# Designing a minibinder against an archaeal RNA polymerase helix

A tryptophan stands on a helix of the target, with arginines and a tyrosine as its neighbours. It offers a binder a broad aromatic face beside concentrated positive charge. The target is DNA-directed RNA polymerase from Thermoproteota, possibly just one domain of it.

Target sequence: MPNMKQYTERDYIDEKLLMAVDKAAEILAEHISEWSDTIDAYWLLRRHEDEVGIPVTYDIVEQAVEKVRKTLESTDHSVSQVKV

The binder is a 93-residue minibinder.

Starting binder sequence: SIPIKEIIRFARENGLPDILLALLEIALREAAALQGKVDTIDLTKRAVIRVIDILDKRFGDKLSDADKYRILKIIAKYGRENNPNFDKNPPPQ

The predicted pose of the binder on its target:
């Protein structure tokens, strides 16, 4: 367990980013048929920015897309329409 | 790298009005500056999204979502058609 005296503003920002990426990935997965690339994913997530919790940046979109791709691969689905 | 003037010419040819072209040029130049460039930009997926973010931050109350989407589609199309590295994801700056 990390020492709370060493918890910094950077640590808080990183936690918010990870939470945002997780939520964004959930949204992308729920709408899997509505996007095929990062640009489509970006616009979709932008419309759900209140649920993401922080401004939707390229890094959030990229990480969320990658997370969805990894999840689909780990479940051995034949979905090939998700590209990075 | 792509000259910013060529992106603006393409956007005008695709029907973007002069007011939106002016705002787009400001955003493109700011995005280019973040890449250490002046009159050109490496128009990748990351850069396209960066331009939209800049438009939001600087002109959010002056641009509808429809205008931003139109800009997004136009510059993404140009980048995809004219930058062989469009889909590359370079490390974050």
């Amino acid at each position: 367990m990390p020492n709370m005296k060493q918890y910094t503003e950077r640590d808080y920002i990183d936690e918010k980013l990870l939470m945002a990426v997780d939520k964004a990935a959930e949204i992308l997965a729920e709408h899997i048929s509505e996007w095929s690339d990062t640009i489509d994913a970006y616009w979709l997530l932008r419309r759900h920015e209140d649920e993401v919790g922080i401004p939707v940046t390229y890094d959030i979109v990229e990480q969320a897309v990658e997370k969805v791709r990894k999840t689909l691969e780990s479940t051995d689905h034949s979905v090939s329409q998700v590209k990075v | 790298s792509i000259p910013i003037k060529e992106i603006i010419r393409f956007a005008r040819e695709n029907g973007l009005p002069d007011i939106l072209l002016a705002l787009l040029e400001i955003a493109l130049r700011e995005a280019a500056a973040l890449q250490g460039k002046v009159d050109t930009i490496d128009l990748t997926k990351r850069a396209v999204i960066r331009v939209i973010d800049i438009l939001d931050k600087r002109f959010g109350d002056k641009l509808s979502d429809a205008d931003k989407y139109r800009i997004l589609k136009i510059i993404a199309k140009y980048g995809r058609e004219n930058n062989p590295n469009f889909d590359k994801n370079p490390p974050p700056q």

The tryptophan is W43 of the target. Around it on the target's helices lie I39, Y42 and R46, with the acids D59 and E62 and the aromatic Y58 nearby. D37, V56 and T57 sit in loops. The binder meets this surface mainly with helices 3 and 4. From helix 3, I49 reaches I39, Y42 and Y58, while the binder's own R46 pairs with D59. From helix 4, Y69 and L72 lie against W43.

Every structure here is modelled, and every verdict comes from predicted interface scores, not from measured affinities. Each step is compared with the baseline, the best design so far.

## Step 1: I to D at position 52

Replacing I with D at position 52, on helix 3, gives a design inferior by the score, so the baseline stays. In the baseline, I52 rests against the target's Y42. The model offers no dependable view of what D52 does instead. One possible cost is the loss of a greasy contact with an aromatic ring, but the contacts cannot settle it.

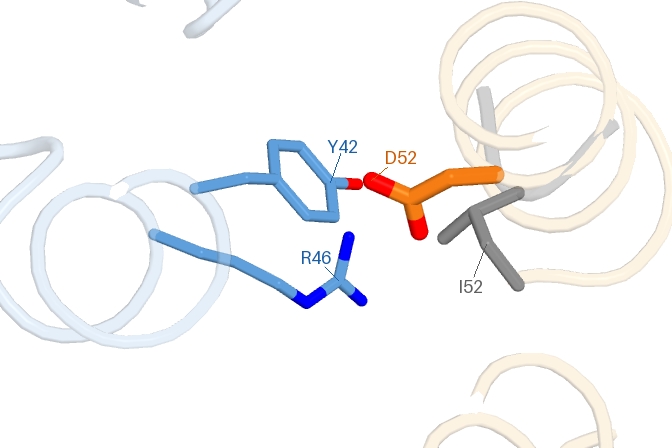
Close-up of I to D at position 52, laid onto the earlier design's pose, with the old side chain in gray, the new one in orange and the target's Y42 and R46 in blue. Only one of the repeated predictions is pictured each time, with dashes for its possible hydrogen bonds; the text goes by what most predictions agree on, which may be fewer bonds.

## Step 2: D to Q at position 53, D to S at position 56

This pair of helix 3 mutations is predicted to be harmful, and the baseline is kept. D53 has no steady contact with the target, but D56 forms a salt bridge with the target's R46. Neither new side chain can be placed with confidence. Losing the negative charge at 56 probably weakens the pairing with that arginine, though the two mutations are not separated here.

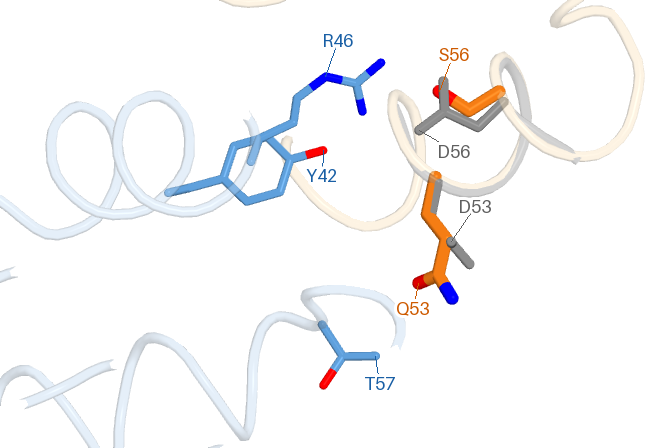
Close-up of D to Q at position 53 and D to S at position 56, laid onto the earlier design's pose, with the target's Y42, R46 and T57.

## Step 3: R to Y at position 46, R to I at position 80

With these two mutations, on helices 3 and 4, predicted affinity falls; the baseline does not change. The binder's R46 lies against the target's Y58 and forms a salt bridge with D59, while R80 pairs with D37. Both replacements are uncharged, so the likely cost is lost pairing with target acids. The mutant's pose is too uncertain to show which loss matters more.

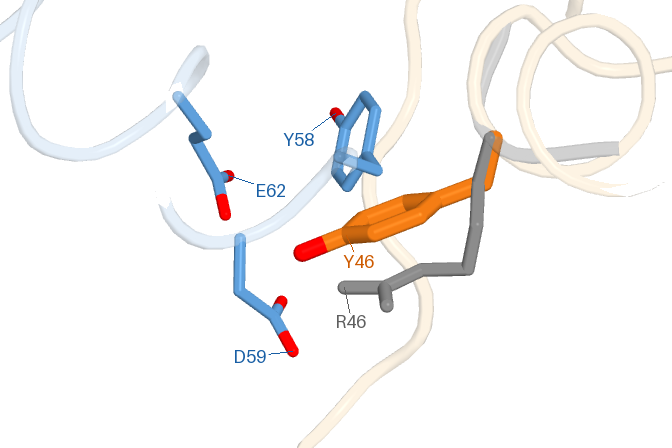
Close-up of R to Y at position 46, laid onto the earlier design's pose, with the target's Y58, D59 and E62.

## Step 4: D to Q at position 53, K to E at position 68

Together, these mutations on helices 3 and 4 make a design superior by the score, and it becomes the new baseline. K68 had placed its positive charge close to the target's R46. E68 instead forms a salt bridge with R46 and lies against W43. Q53 gains a hydrogen bond to the backbone of V56, while D65 loses its salt bridge with R46. Turning a like charge into an opposite one plausibly helps, but Q53 may share the credit.

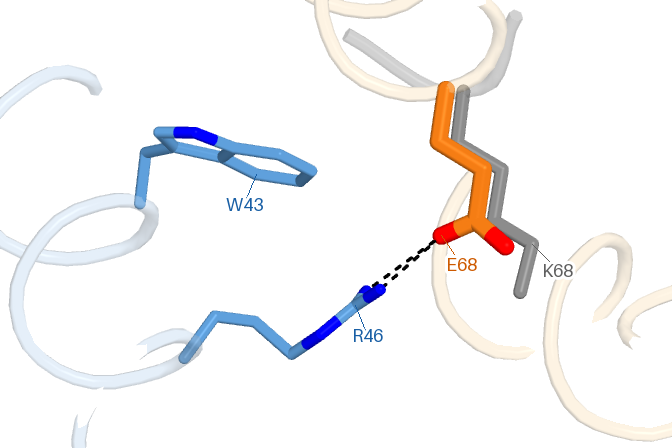
Close-up of K to E at position 68, with the target's W43 and R46.

## Step 5: K to F at position 45, I to W at position 49

This helix 3 pair is far inferior by the score, and the baseline stands. K45 hydrogen-bonds to the target's T38, and I49 touches I39, Y42 and Y58. No reliable pose shows where the two aromatic side chains go. W is much bulkier than I, so crowding at 49 is a reasonable suspicion, and F at 45 cannot replace the charge of K.

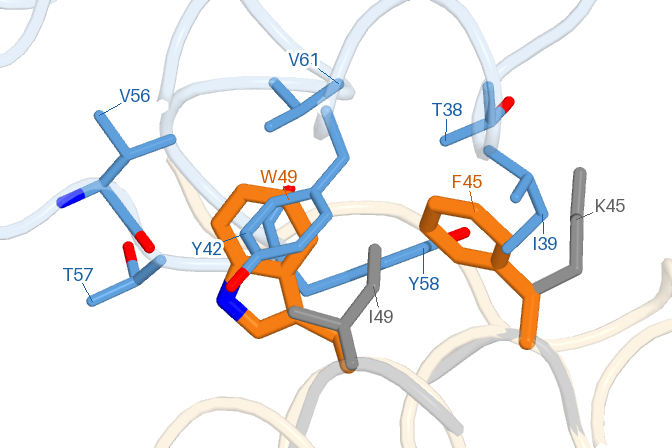
Close-up of I to W at position 49 and K to F at position 45, laid onto the earlier design's pose, with the target's T38, I39, Y42, V56, T57, Y58 and V61.

## Step 6: V to W at position 48, I to Y at position 49

Predicted affinity falls sharply with these neighbouring mutations on helix 3, so they are not carried forward. V48 sits against the target's I39, next to the wider contact made by I49. Both replacements are larger and aromatic, and the model does not settle on a trustworthy arrangement for them. Excess bulk is the simplest inference, with no way to divide the blame.

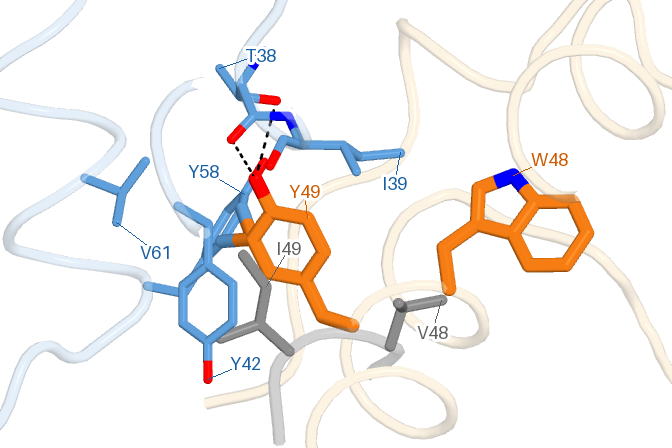
Close-up of I to Y at position 49 and V to W at position 48, with the target's T38, I39, Y42, Y58 and V61.

## Step 7: R to V at position 46, I to F at position 49

The pair is predicted to be strongly harmful, and the baseline remains. V46 has no charge with which to keep the salt bridge to the target's D59. F49 is bulkier than the I that touched I39, Y42 and Y58. Either change could hurt, and the uncertain pose does not tell them apart.

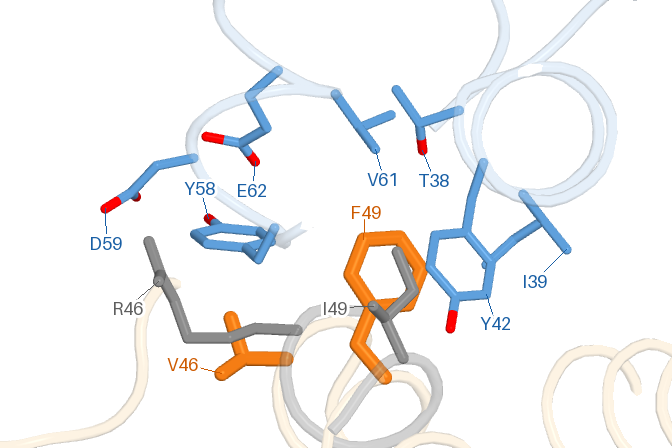
Close-up of I to F at position 49 and R to V at position 46, with the target's T38, I39, Y42, Y58, D59, V61 and E62.

## Step 8: I to D at position 52, F to Y at position 86

This combination, on helix 3 and in a loop, is predicted to be helpful and becomes the baseline. I52 touched only the target's Y42. D52 keeps that contact, adds a hydrogen bond to Y42 and forms a salt bridge with R46. Y86 merely grazes I39, where F86 had no steady contact. The acid's attraction to R46 is a likely contributor. Yet the same change at 52 scored worse in step 1, when positions 53, 68 and 86 were different, so its value may depend on its surroundings.

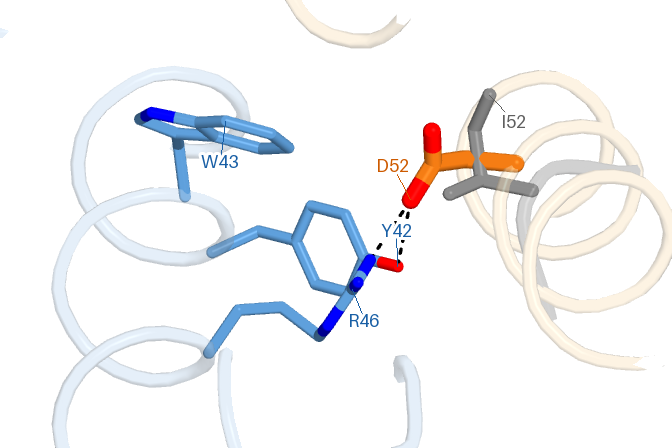
Close-up of I to D at position 52, with the target's Y42, W43 and R46.

## Step 9: I to G at position 49, P to L at position 90

By the score, this design is far inferior, and the baseline is unchanged. I49 spans the target's I39, Y42 and Y58 from helix 3, and P90 touches Y58 from a loop. G has no side chain with which to make such contacts, so a hole at 49 is the likelier problem. L90 cannot be excluded, as the mutant's pose is unreliable.

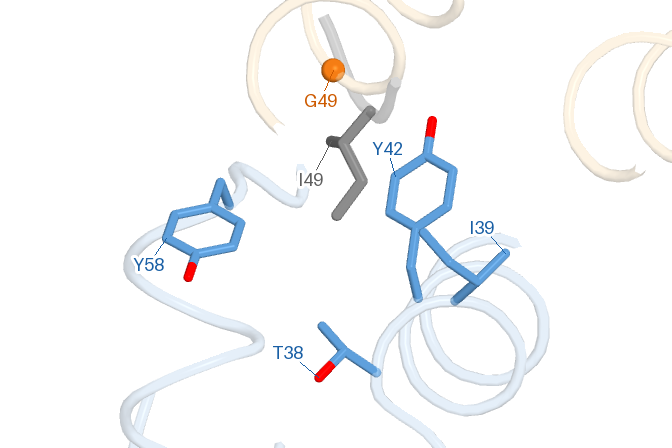
Close-up of I to G at position 49, laid onto the earlier design's pose, with the target's T38, I39, Y42 and Y58.

## Step 10: I to F at position 49, Q to D at position 53

These helix 3 mutations bring a large drop in predicted affinity, and the baseline holds. This time the contacts are visible. F49 touches T38, Y42, Y58 and V61 of the target but gives up I39, and L72 loses I39 too. D53 lacks the hydrogen bond that Q53 made to the backbone of V56. K73 gains a salt bridge with D37 and a contact with I39, evidently without making up the difference. The larger ring seems to disturb the fit around I39, though the change at 53 may add to the harm.

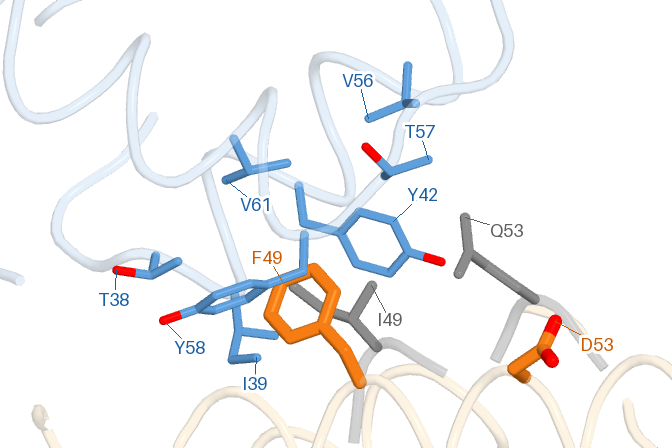
Close-up of I to F at position 49 and Q to D at position 53, with the target's T38, I39, Y42, V56, T57, Y58 and V61.

## Step 11: Q to K at position 93

At the binder's last residue, this mutation is predicted to be harmless, scoring about level with the baseline, which is retained. Q93 makes only a marginal contact with the target's D59, and K93 makes no steady one. A positive charge might have been expected to seek out that acid, but the model shows no such pairing.

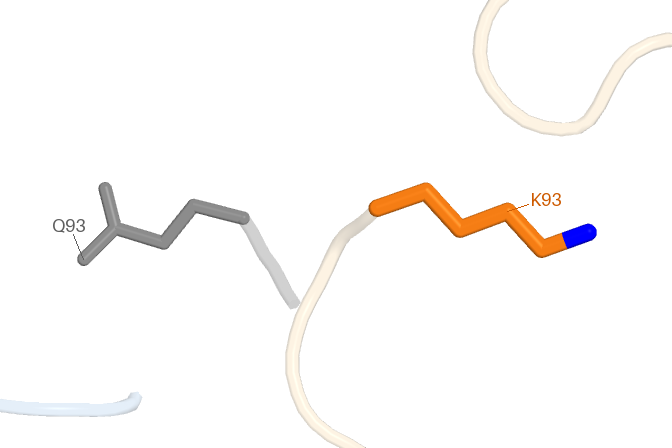
Close-up of Q to K at position 93, with the old binder laid onto the new pose and no target residue close enough to be drawn.

## Step 12: D to S at position 56

Made alone, this helix 3 mutation is superior by the score and enters the baseline. D56 had a salt bridge with the target's R46; S56 has a hydrogen bond to it instead. With D52 and E68 already bringing negative charge to R46, a further acid may be unnecessary. That would also fit step 2, where the same change was part of a losing pair before those two acids were in place.

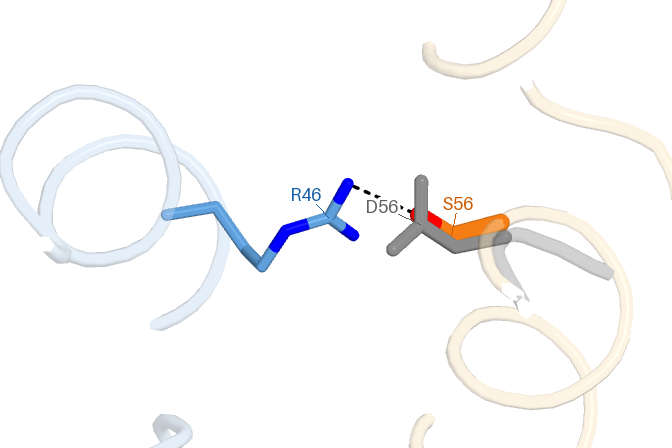
Close-up of D to S at position 56, with the target's R46.

## Step 13: L to N at position 20, T to E at position 40

The two mutations, on helix 2 and in a loop, are together predicted to be harmful, so the baseline stays. None of the old or new side chains has a steady contact with the target. The contacts therefore do not explain the result; an effect on the binder's own fold is possible but not shown.

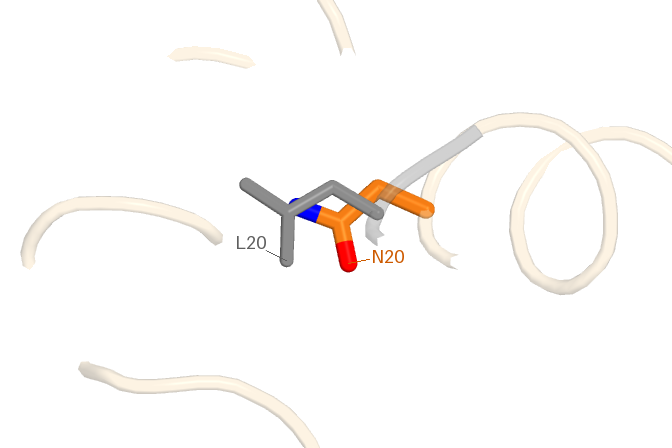
Close-up of L to N at position 20, with no target residue close enough to be drawn.

## Step 14: R to I at position 46

Predicted affinity falls steeply with this single helix 3 mutation, and the baseline is kept. The binder's R46 touches the target's Y58 and forms a salt bridge with D59. I46 has no charge to offer D59, which probably accounts for much of the loss, although its own pose is unclear. Here no second mutation shares the blame.

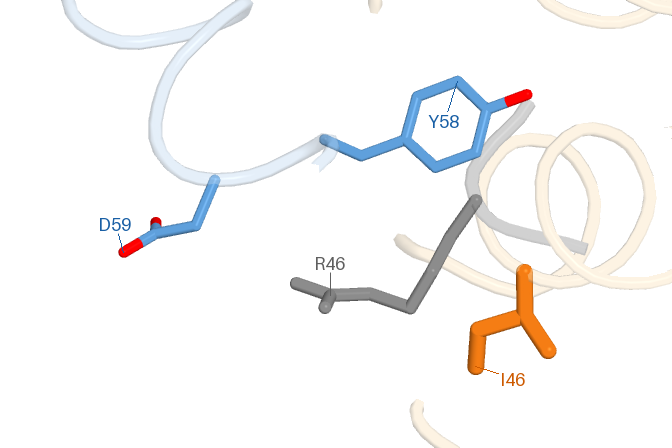
Close-up of R to I at position 46, with the target's Y58 and D59.

## Step 15: K to R at position 57

This helix 3 mutation is predicted to be harmless, and with no gain the baseline stands. Neither K57 nor R57 has a steady contact with the target. Both are positively charged, so a near-neutral result is unsurprising.

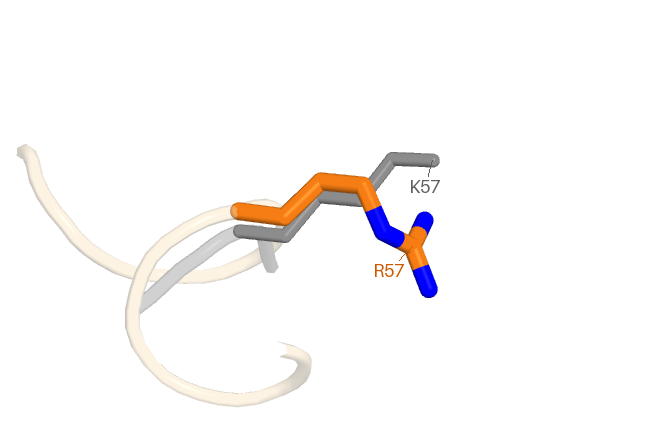
Close-up of K to R at position 57, with no target residue close enough to be drawn.

## Step 16: L to N at position 20, V to T at position 38

The score is essentially unchanged by this pair, on helix 2 and in a loop, and the baseline is not replaced. Neither position touches the target steadily before or after. Since N20 is tolerated here, E40 becomes the stronger suspect in step 13, but no test isolates it.

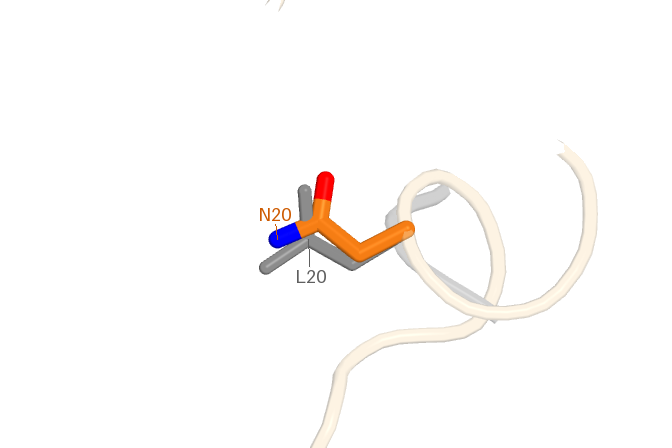
Close-up of L to N at position 20, with no target residue close enough to be drawn.

## Step 17: V to T at position 38, V to A at position 48

This pair, in a loop and on helix 3, is inferior by the score, so the baseline survives. The binder's position 38 still makes no steady contact. At 48, the smaller A only just meets the target's I39, where V sat firmly, and L72 loses its contact with W43. Lost hydrophobic contact at 48 is the likely cause, since T38 was part of a neutral pair in step 16.

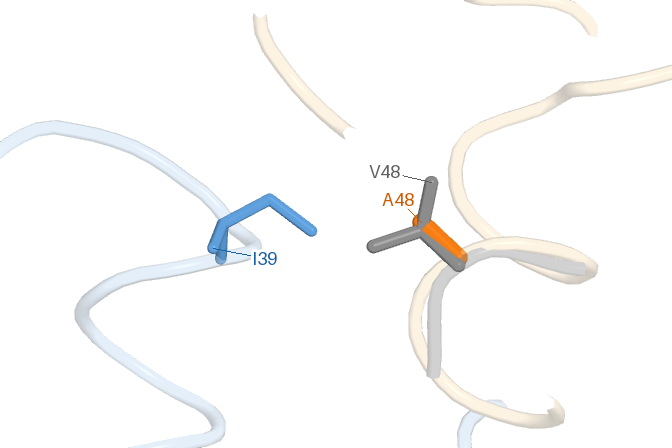
Close-up of V to A at position 48, with the target's I39.

## The best design

The best design is the baseline set in step 12. It carries Q53 and E68 from step 4, D52 and Y86 from step 8, and S56. It is far superior to the starting design by the score, and its interface is modelled with confidence.

Final binder sequence: SIPIKEIIRFARENGLPDILLALLEIALREAAALQGKVDTIDLTKRAVIRVDQILSKRFGDKLSDADEYRILKIIAKYGRENNPNYDKNPPPQ

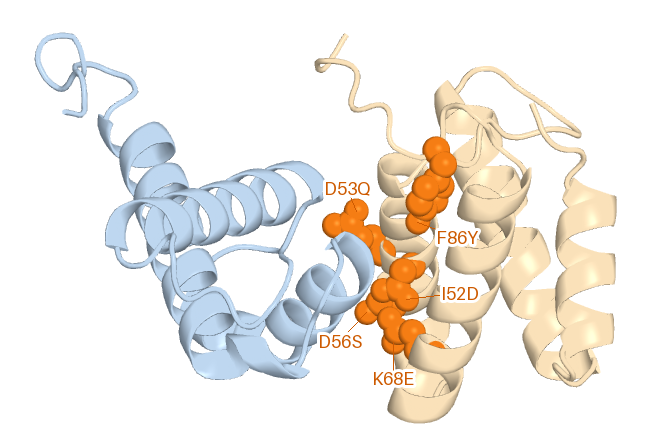
The whole final complex, with the target in pale blue, the binder in pale orange and the side chains that differ from the start shown as orange spheres.

## What this target wants from a binder

The predictions favor a greasy core framed by well-matched charges. At the core, I49 meets the target's I39, Y42 and Y58. W, Y, F and G there all belong to strongly losing designs, which suggests a medium-sized aliphatic side chain, although each was tested with a partner mutation. V48 also appears to suit I39: A seems too small and W too large, again with partners present. L72 and Y69 cover W43 in the final model, but neither was mutated, so their importance is inferred from contacts alone.

The target's R46 favors negative or polar partners. In the final model D52 and E68 form salt bridges with it and S56 adds a hydrogen bond. A positive side chain at 68 looks unwise. Context matters, however: D52 and S56 each belonged to a losing design before they appeared in winning ones.

Opposite D59, the binder needs a positive charge, and its own R46 supplies it. Losing that arginine is the clearest warning here, since I alone was strongly harmful, and Y and V also lost in pairs. K45 and R80 likewise face target acids, E62 and D37, in the final model, and both were replaced only in losing pairs. Q53, with its hydrogen bond to the backbone of V56, looks worth keeping.

Away from the interface, changes at 57 and 93 made little difference. Even there, the losing pair with E40 advises caution, because a residue that never touches the target may still affect the predicted result.